# Nanobody mutations at an interface with kinesin light chain

The target was kinesin light chain from Rotaria, possibly a single domain of the protein.

Target sequence: MGEYSKALEYFKKSNKIWEISLPSNHPDLASSYNNIGGVYKNMGKYSKALEFYEKSLKIREISLPSNHPDFAQSYNNIGSMFKNMGEYSEALKYYERANKINQQSLPANHPRIASDYNNIGAVYDNMGEYSKALESSQFSYILQQHRCSV

Starting nanobody, numbered sequentially along the chain: EVQLVESGGGLVEAGGSLRLSCVASGLTSGNYLLAWFRQVPGQEREFVSHINTGDGSTYYADSVKGRFTISRDNAKNAMYLQMNELKPDDTAVYYCAAIRLVRYGGNRVAAYVFWGQGTQVTVSS

Backbone model:
Amino acid sequence: MGEYSKALEYFKKSNKIWEISLPSNHPDLASSYNNIGGVYKNMGKYSKALEFYEKSLKIREISLPSNHPDFAQSYNNIGSMFKNMGEYSEALKYYERANKINQQSLPANHPRIASDYNNIGAVYDNMGEYSKALESSQFSYILQQHRCSV
Amino acid sequence: EVQLVESGGGLVEAGGSLRLSCVASGLTSGNYLLAWFRQVPGQEREFVSHINTGDGSTYYADSVKGRFTISRDNAKNAMYLQMNELKPDDTAVYYCAAIRLVRYGGNRVAAYVFWGQGTQVTVSS
């Protein structure tokens, strides 16, 4: 708990410098909000973490092209917060957005894509959609096997 | 102690050019964003441009993109702002700044900011 309080203090100080030193759409400001969100997540304060992840996403929407990999990072972070808060329908929506971006911007056998399918499967499992959860896990397994082929 | 000294300001006609210089002394070793800001009396300070001393990457405010170019000379510890196609709206006091970049847990964070004294740029129509 003390480690997270020190990290939060440090990142908030940096964020204040960024806010007065950079335009509101600057990518370093987006990263700064993401760092604060990560600390709140590690403290188990998921609603607060979501607030800061959404601040980061809003800046990225203004400053980056729509298929930029940082959107996949933002969507995965937001999806994880919704999942931890029991909002599974919202979590699935964000995880599927992240997966689509990673499929468009990464090699087909990239481990991030397999991780995306595992995230989607975990949400389906929590929803009681066990057939869909199994299907997503099978896609992840197949992608990992193809990474080792040839 | 850190000192940032701007020069190169002055009076110029619309459509003209100026080159601002910022000479930094006393900066400790490490990575910085060297930046230009401008301020019109009674208004908030406006970001103009920065350059990363580590990787040389640059960033520009939308209002100056395509007209202004930031650069640096490592040998002279100097940063420059080439301002072309100047407009009356570019009239302001221009400040250089140095933002110290550090890493905390693998994340890039701003530790502190040093400011220069400013140089006046006036663009007449």
């Amino acid at each position: 708990m003390g480690e997270y309080s020190k990290a939060l203090e440090y990142f908030k100080k940096s964020n204040k410098i960024w806010e007065i030193s950079l335009p509101s759409n600057h990518p370093d400001l987006a990263s700064s909000y993401n760092n604060i969100g990560g600390v709140y997540k590690n403290m188990g304060k998921y609603s607060k973490a979501l607030e800061f992840y959404e601040k980061s996403l809003k800046i990225r929407e203004i400053s980056l092209p729509s298929n930029h990999p940082d959107f996949a990072q933002s969507y995965n972070n937001i999806g994880s917060m919704f999942k931890n808060m029991g909002e599974y329908s919202e979590a699935l929506k964000y995880y599927e957005r992240a997966n689509k971006i990673n499929q468009q911007s990464l090699p087909a056998n990239h481990p991030r894509i397999a991780s995306d399918y595992n995230n989607i499967g975990a949400v389906y499992d929590n929803m009681g959609e066990y057939s869909k959860a199994l299907e997503s896990s099978q896609f992840s397994y197949i992608l990992q096997q193809h990474r080792c082929s040839v | 102690e850190v000192q940032l000294v701007e020069s190169g300001g002055g009076l110029v006609e619309a459509g003209g050019s100026l080159r601002l210089s910022c000479v930094a002394s006393g900066l400790t070793s490490g990575n910085y964003l060297l930046a230009w800001f401008r301020q019109v009396p009674g208004q908030e300070r406006e970001f103009v441009s920065h350059i990363n001393t580590g990787d040389g990457s640059t960033y520009y405010a939308d209002s100056v993109k395509g007209r202004f170019t930031i650069s640096r000379d490592n040998a002279k510890n100097a940063m420059y702002l080439q301002m072309n196609e100047l407009k009356p709206d570019d009239t302001a006091v221009y400040y250089c700044a140095a933002i110290r970049l550090v890493r905390y847990g693998g994340n890039r964070v701003a530790a502190y900011v040093f400011w220069g004294q400013g140089t006046q740029v006036t663009v007449s129509s």

All structures and effects on binding described here were computed, and none has been tested by experiment.

## The aromatic face of the target

The first mutant carried Y104->G in the binder's CDR3 loop. Benchmarked against the starting design, it ranked far lower for predicted binding. The tyrosine had rested against A7, Y10 and F11 on a target helix, and with glycine in its place the binder could not be positioned reliably. Glycine has no side chain and makes a loop more flexible, so the mutation may have cost both a nonpolar contact surface and the shape of the loop.

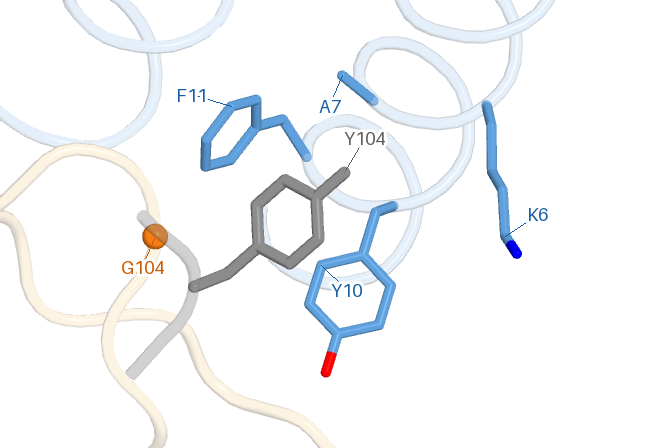
Y104->G is shown beside target K6, A7, Y10 and F11, with the old side chain in gray, the new residue in orange and the target residues in blue. The close-ups each come from a single predicted structure, whose polar contacts are dashed; the text follows the consensus of the predictions, so the two can differ.

The next mutant combined Y59->H + Y104->V + R108->I. Its predicted binding outcome, again relative to the starting design, was a large loss. In CDR2, binder Y59 had lain against target H26 and P27, while in CDR3, Y104 had covered the patch around target F11 and R108 had formed a salt bridge with target D28. No dependable complex emerged. Valine offers much less surface than tyrosine and isoleucine has no charge, but with three sites altered, no single cause could be assigned.

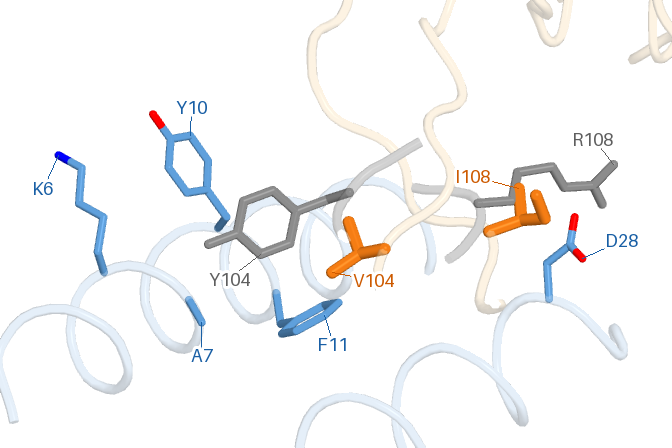
Y104->V and R108->I are shown with target K6, A7, Y10, F11 and D28.

With L101->A in CDR3, the binder was predicted to grip the target far worse. The leucine had leaned on target W18, and the alanine mutant had no well-defined binding position. A tryptophan ring presents a broad nonpolar face, which leucine can reach and a lone methyl group probably could not.

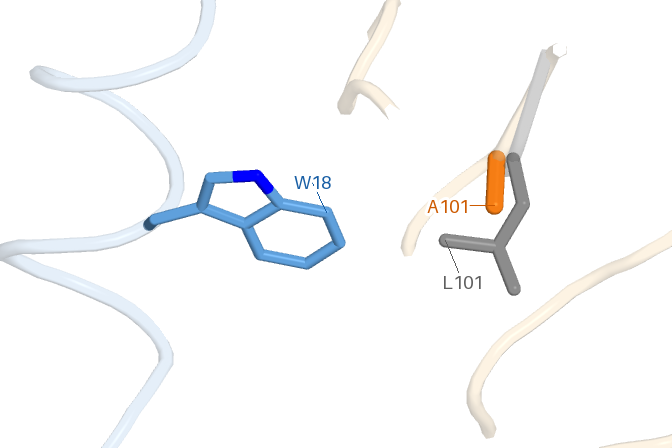
L101->A is shown next to target W18.

## The region around target D28

The L33->Y mutant, altered in CDR1, was probably a stronger binder than the starting design, according to the model. Leucine had touched only target W18, whereas tyrosine kept that contact and added a hydrogen bond to target D28. Elsewhere, binder Y59 gained contact with target P23, and binder I99 with target S21. Tyrosine seemed suited to a site where an aromatic residue adjoins an acidic one, since it offers a ring to the first and a hydroxyl to the second. This mutant became the best design so far.

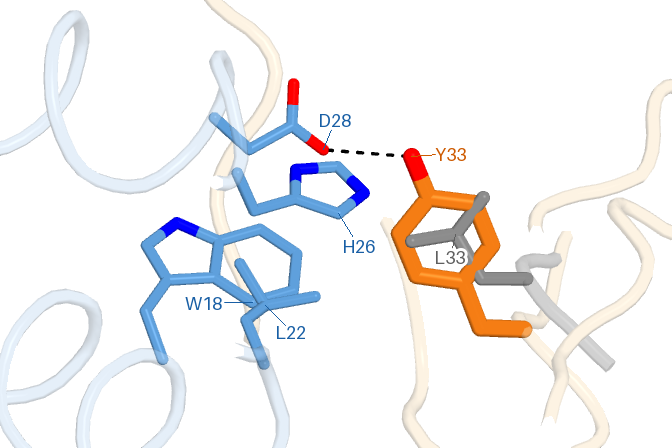
L33->Y is shown among target W18, L22, H26 and D28.

Benchmarked against that new design, R108->L ranked about equally for predicted binding. The arginine's salt bridge to target D28 disappeared, and the leucine only grazed target W18 and D28. The charge pair therefore appeared dispensable, perhaps because binder Y33 also engaged D28, or because an exposed salt bridge gains little over contact with water. With no advantage to the mutation, R108 was retained.

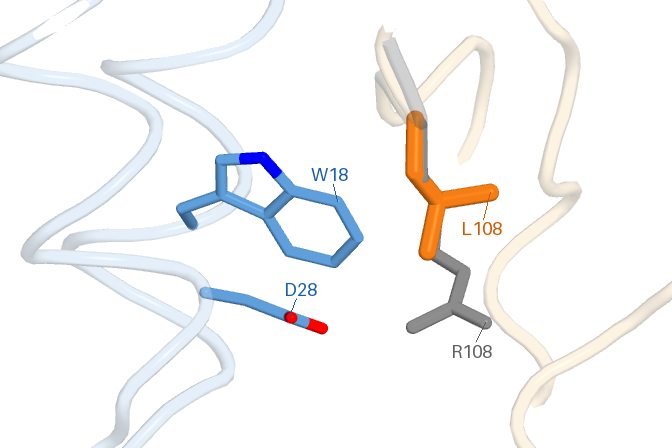
R108->L is shown near target W18 and D28.

## CDR3 along the target helix

For A110->L, the computed binding outcome was a large loss relative to the best design so far. The alanine had sat against target I17 and W18 while making a backbone hydrogen bond to target S14. With leucine, the model found no convincing arrangement of the two proteins. A backbone hydrogen bond requires a close approach, and the longer, branched side chain probably did not fit the space left over.

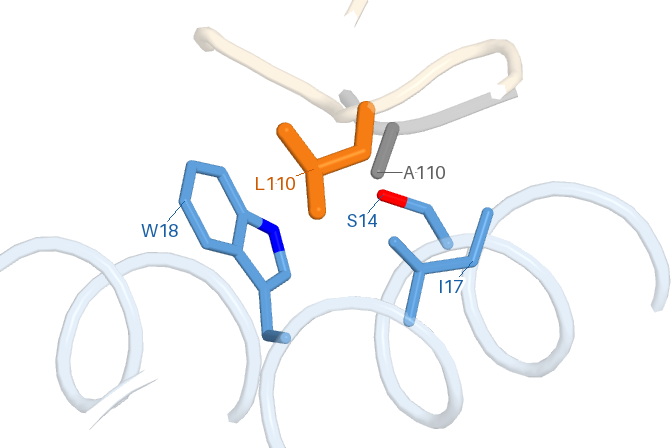
A110->L is shown against target S14, I17 and W18.

With A110->P, the binder was expected to grip the target about as well as the best design so far. Proline preserved the backbone hydrogen bond and the contacts with target I17 and W18, and it also nestled against target S14. Its ring folds back onto the main chain, so the contrast with leucine suggested that this site accepted compact side chains. The added contact brought no clear benefit, and alanine stayed.

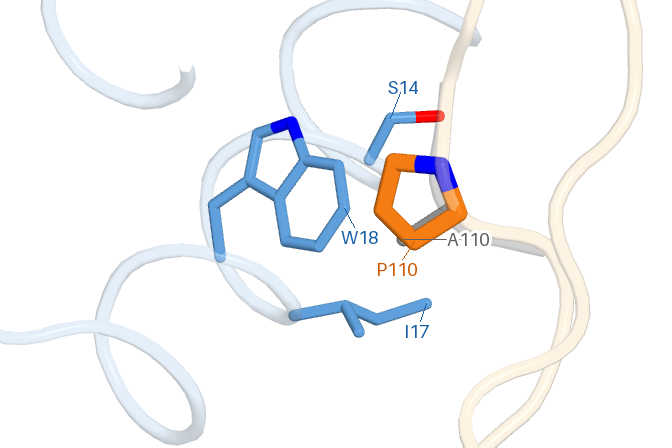
A110->P is shown against target S14, I17 and W18.

Versus the best design so far, the Y59->R + Y104->F + A111->V mutant was predicted to be a far weaker binder. Arginine at binder position 59 still met target H26 and P27 but lost the tyrosine's contact with P23. Binder F104 kept the contacts with target A7, Y10 and F11, and V111 brushed target I17, whereas alanine had brushed both K13 and I17. A flexible, charged side chain may have been a poor substitute for a ring beside two prolines. Still, these modest contact changes did not fully explain so large a drop, and the mutations were not separated.

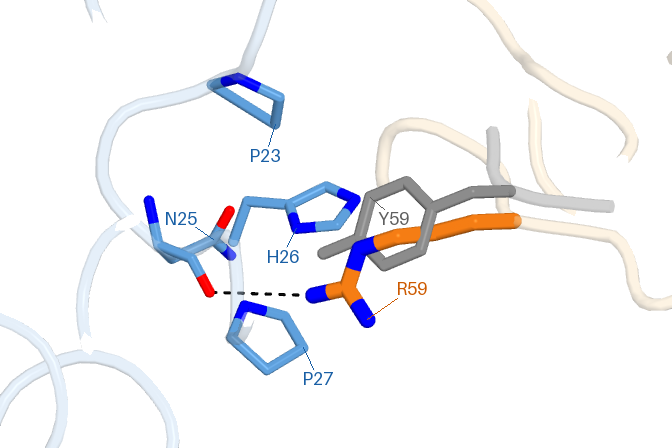
Y59->R is shown beside target P23, N25, H26 and P27.

Benchmarked against the best design so far, R108->A ranked lower for predicted binding. The salt bridge to target D28 was lost, and alanine made no lasting contact in its place. Because leucine had removed the same charge without an evident penalty, charge alone was an unlikely explanation. Some side-chain bulk at this position seemed useful, whether to shield the edge of the interface or to support the loop.

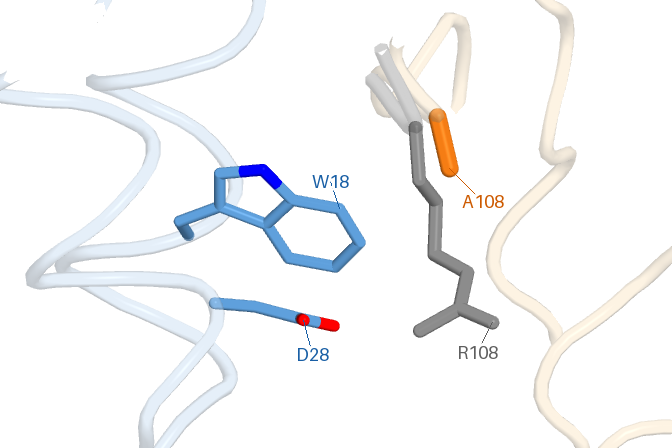
R108->A is shown near target W18 and D28.

The modeled binding outcome for L101->Q + A110->S was a large loss against the best design so far. Both original binder residues had touched target W18, and A110 had also met I17 and hydrogen-bonded to S14. The mutant could not be placed with confidence. Glutamine and serine roughly preserve size while adding polar groups, which may have been costly to bury against a nonpolar surface. Either mutation, or both, could have been responsible.

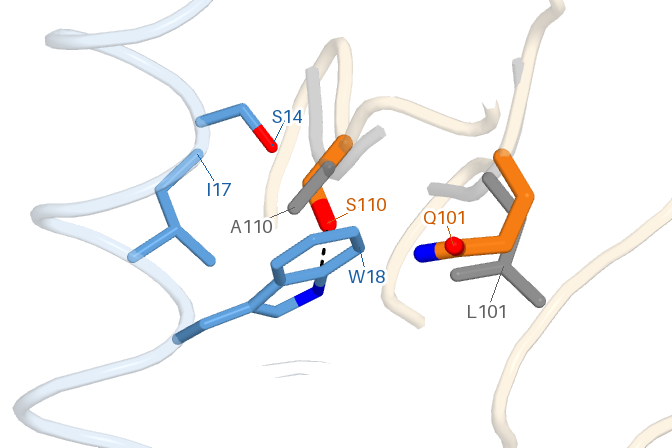
L101->Q and A110->S are shown with target S14, I17 and W18.

With Y33->L + Y104->N + A111->G, the binder was predicted to grip far worse than the best design so far, and its position on the target became uncertain. Reverting binder position 33 removed the hydroxyl available to target D28. Asparagine replaced the ring that had covered target A7, Y10 and F11, and glycine replaced an alanine that had only skimmed K13 and I17. The starting design had formed a modeled complex with L33, so the reversion alone probably did not account for the result.

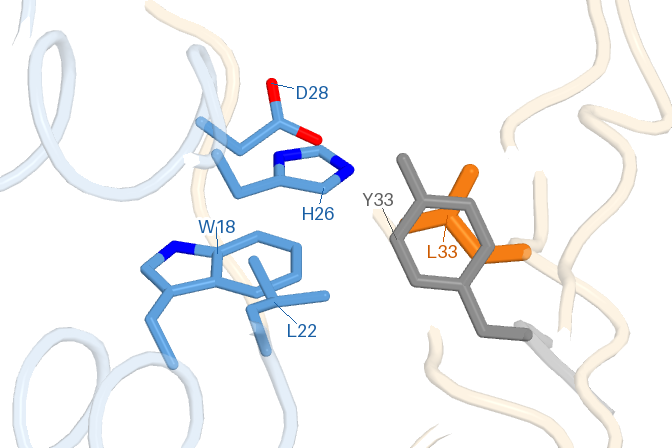
Y33->L is shown among target W18, L22, H26 and D28.

The Y104->W + R108->Y + V109->L mutant was probably a weaker binder than the best design so far, as modeled. Despite its size, binder W104 touched only target F11, giving up A7 and Y10. Binder Y108 traded the D28 salt bridge for a backbone hydrogen bond with target W18, and L109 kept target F11 and S14 but lost the valine's contact with Y10. Binder I99 also parted from target S21. Together, the bulkier groups may have shifted the loop, a reminder that larger side chains need not cover more of a target.

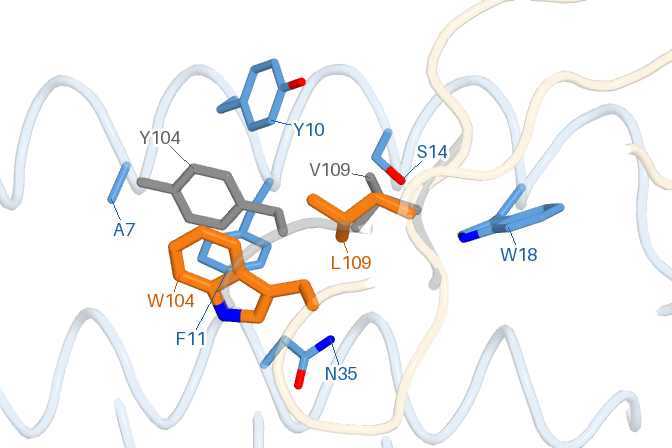
Y104->W and V109->L are shown with target A7, Y10, F11, S14, W18 and N35.

## CDR2 and the nonpolar contacts of CDR3

Benchmarked against the best design so far, Y59->F + V109->I ranked higher for predicted binding. Binder F59 kept the contacts with target P23, H26 and P27 and added N25, so the tyrosine hydroxyl appeared unnecessary. Binder I109 retained target F11 and S14, though not Y10. Both mutations were conservative, preserving an aromatic ring in one case and branching near the backbone in the other, while making the surface slightly more hydrophobic. Their separate contributions were unknown, and both joined Y33 in the best design so far.

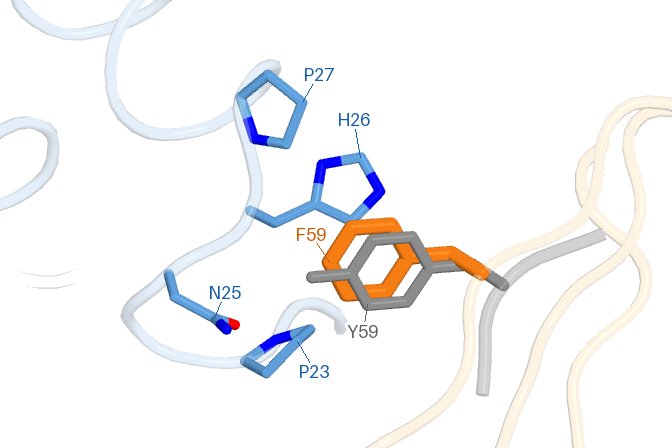
Y59->F is shown beside target P23, N25, H26 and P27.

For L101->R, the predicted binding outcome was a large loss relative to this updated design. Leucine had rested on target W18, and the arginine mutant gave no trustworthy complex. Arginine can stack on tryptophan or pair with an aspartate such as target D28, but there was no evidence of either here. Taken with the alanine and glutamine mutants, the result suggested that the position needed both adequate size and nonpolar character.

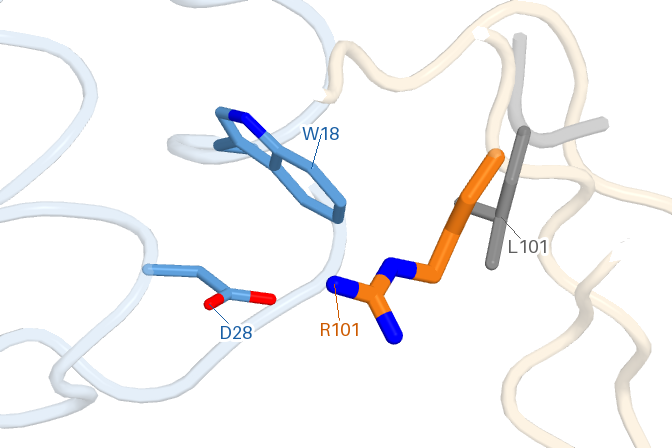
L101->R is shown near target W18 and D28.

With I99->Y + I109->T + A110->G, the binder was expected to grip far worse than the best design so far. Binder I99 had touched target W18 and S21, I109 had touched F11 and S14, and A110 had lain against I17 and W18 with its backbone bonded to S14. The mutant had no reliable binding arrangement. Crowding by tyrosine, burial of the threonine hydroxyl and added flexibility from glycine were all plausible causes that could not be told apart.

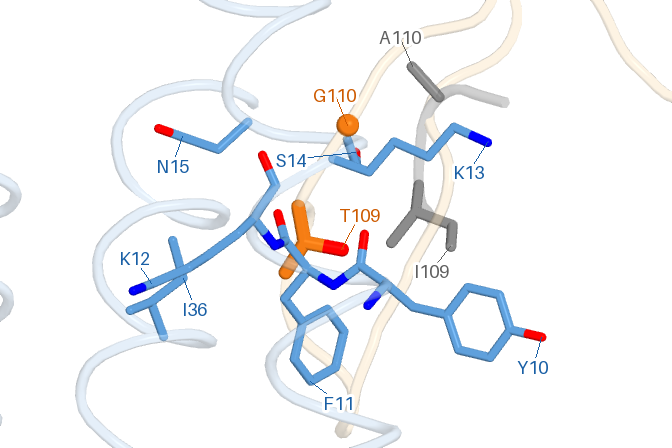
I109->T and A110->G are shown with the mutant laid onto the earlier design's pose, near target residues including Y10, F11 and S14.

Versus the best design so far, the G105->L + A111->V + Y112->A mutant was predicted to be the stronger binder. Binder G105 had made no persistent contact, whereas leucine reached target F11. Binder positions 111 and 112 only grazed target I17 both before and after, and binder I99 lost its contact with target W18. Extra nonpolar coverage of F11 was a reasonable explanation for the gain, although no mutant isolated it. All three mutations were kept.

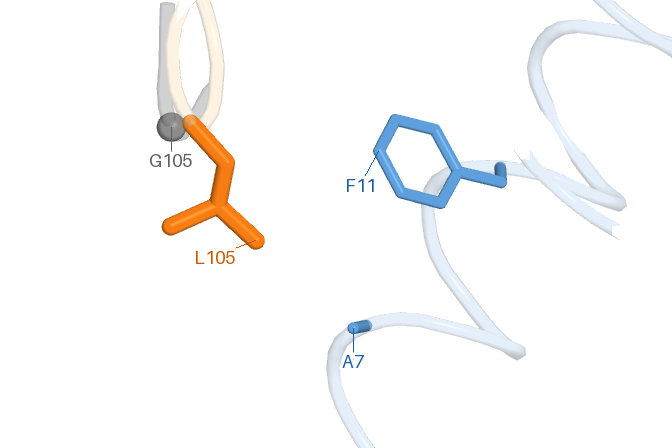
G105->L is shown beside target A7 and F11.

## The resulting complex

The best design overall carried L33->Y + Y59->F + G105->L + V109->I + A111->V + Y112->A. It ranked far above the starting nanobody for predicted binding, and its interface was modeled with moderate confidence.

Final sequence: EVQLVESGGGLVEAGGSLRLSCVASGLTSGNYYLAWFRQVPGQEREFVSHINTGDGSTFYADSVKGRFTISRDNAKNAMYLQMNELKPDDTAVYYCAAIRLVRYLGNRIAVAVFWGQGTQVTVSS

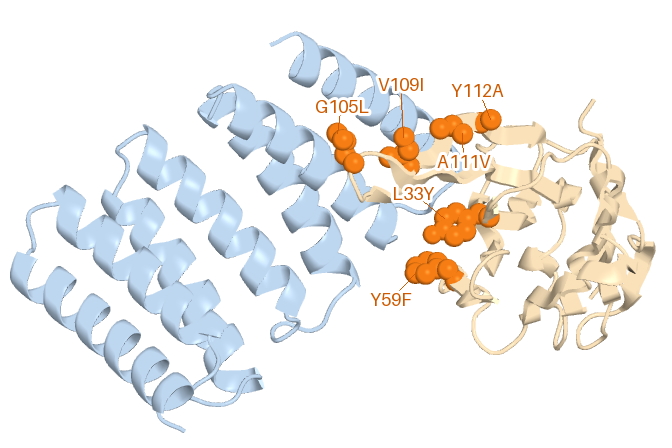
The whole final complex is shown with the target in pale blue, the binder in pale orange and the side chains that differ from the start as orange spheres.

## What the target wants from a binder

The predictions favored nonpolar coverage of target F11 and W18. Around F11, the preferred binder had tyrosine at 104, reaching target A7 and Y10 as well, with leucine at 105 and isoleucine at 109. At W18, it had leucine at 101 and a compact alanine or proline at 110, where the backbone could bond to target S14. Tyrosine at binder position 33 served both target W18 and D28, while position 108 did about equally well with arginine or leucine.

Beyond that helix, the favored design placed phenylalanine at 59 against target P23, H26 and P27. It also retained binder F37 and I99 against target S21, F47 against P23, H50 hydrogen-bonded to H26, N107 against F11 and N35, and V113 against I17, though none of these was varied alone.

The clearest mutations to avoid were glycine at binder position 104, alanine or arginine at 101, leucine at 110 and, less severely, alanine at 108. Polar replacements at 59, 101, 104, 109 and 110 also appeared in combinations with poor predicted binding, which made them doubtful choices without establishing their individual effects.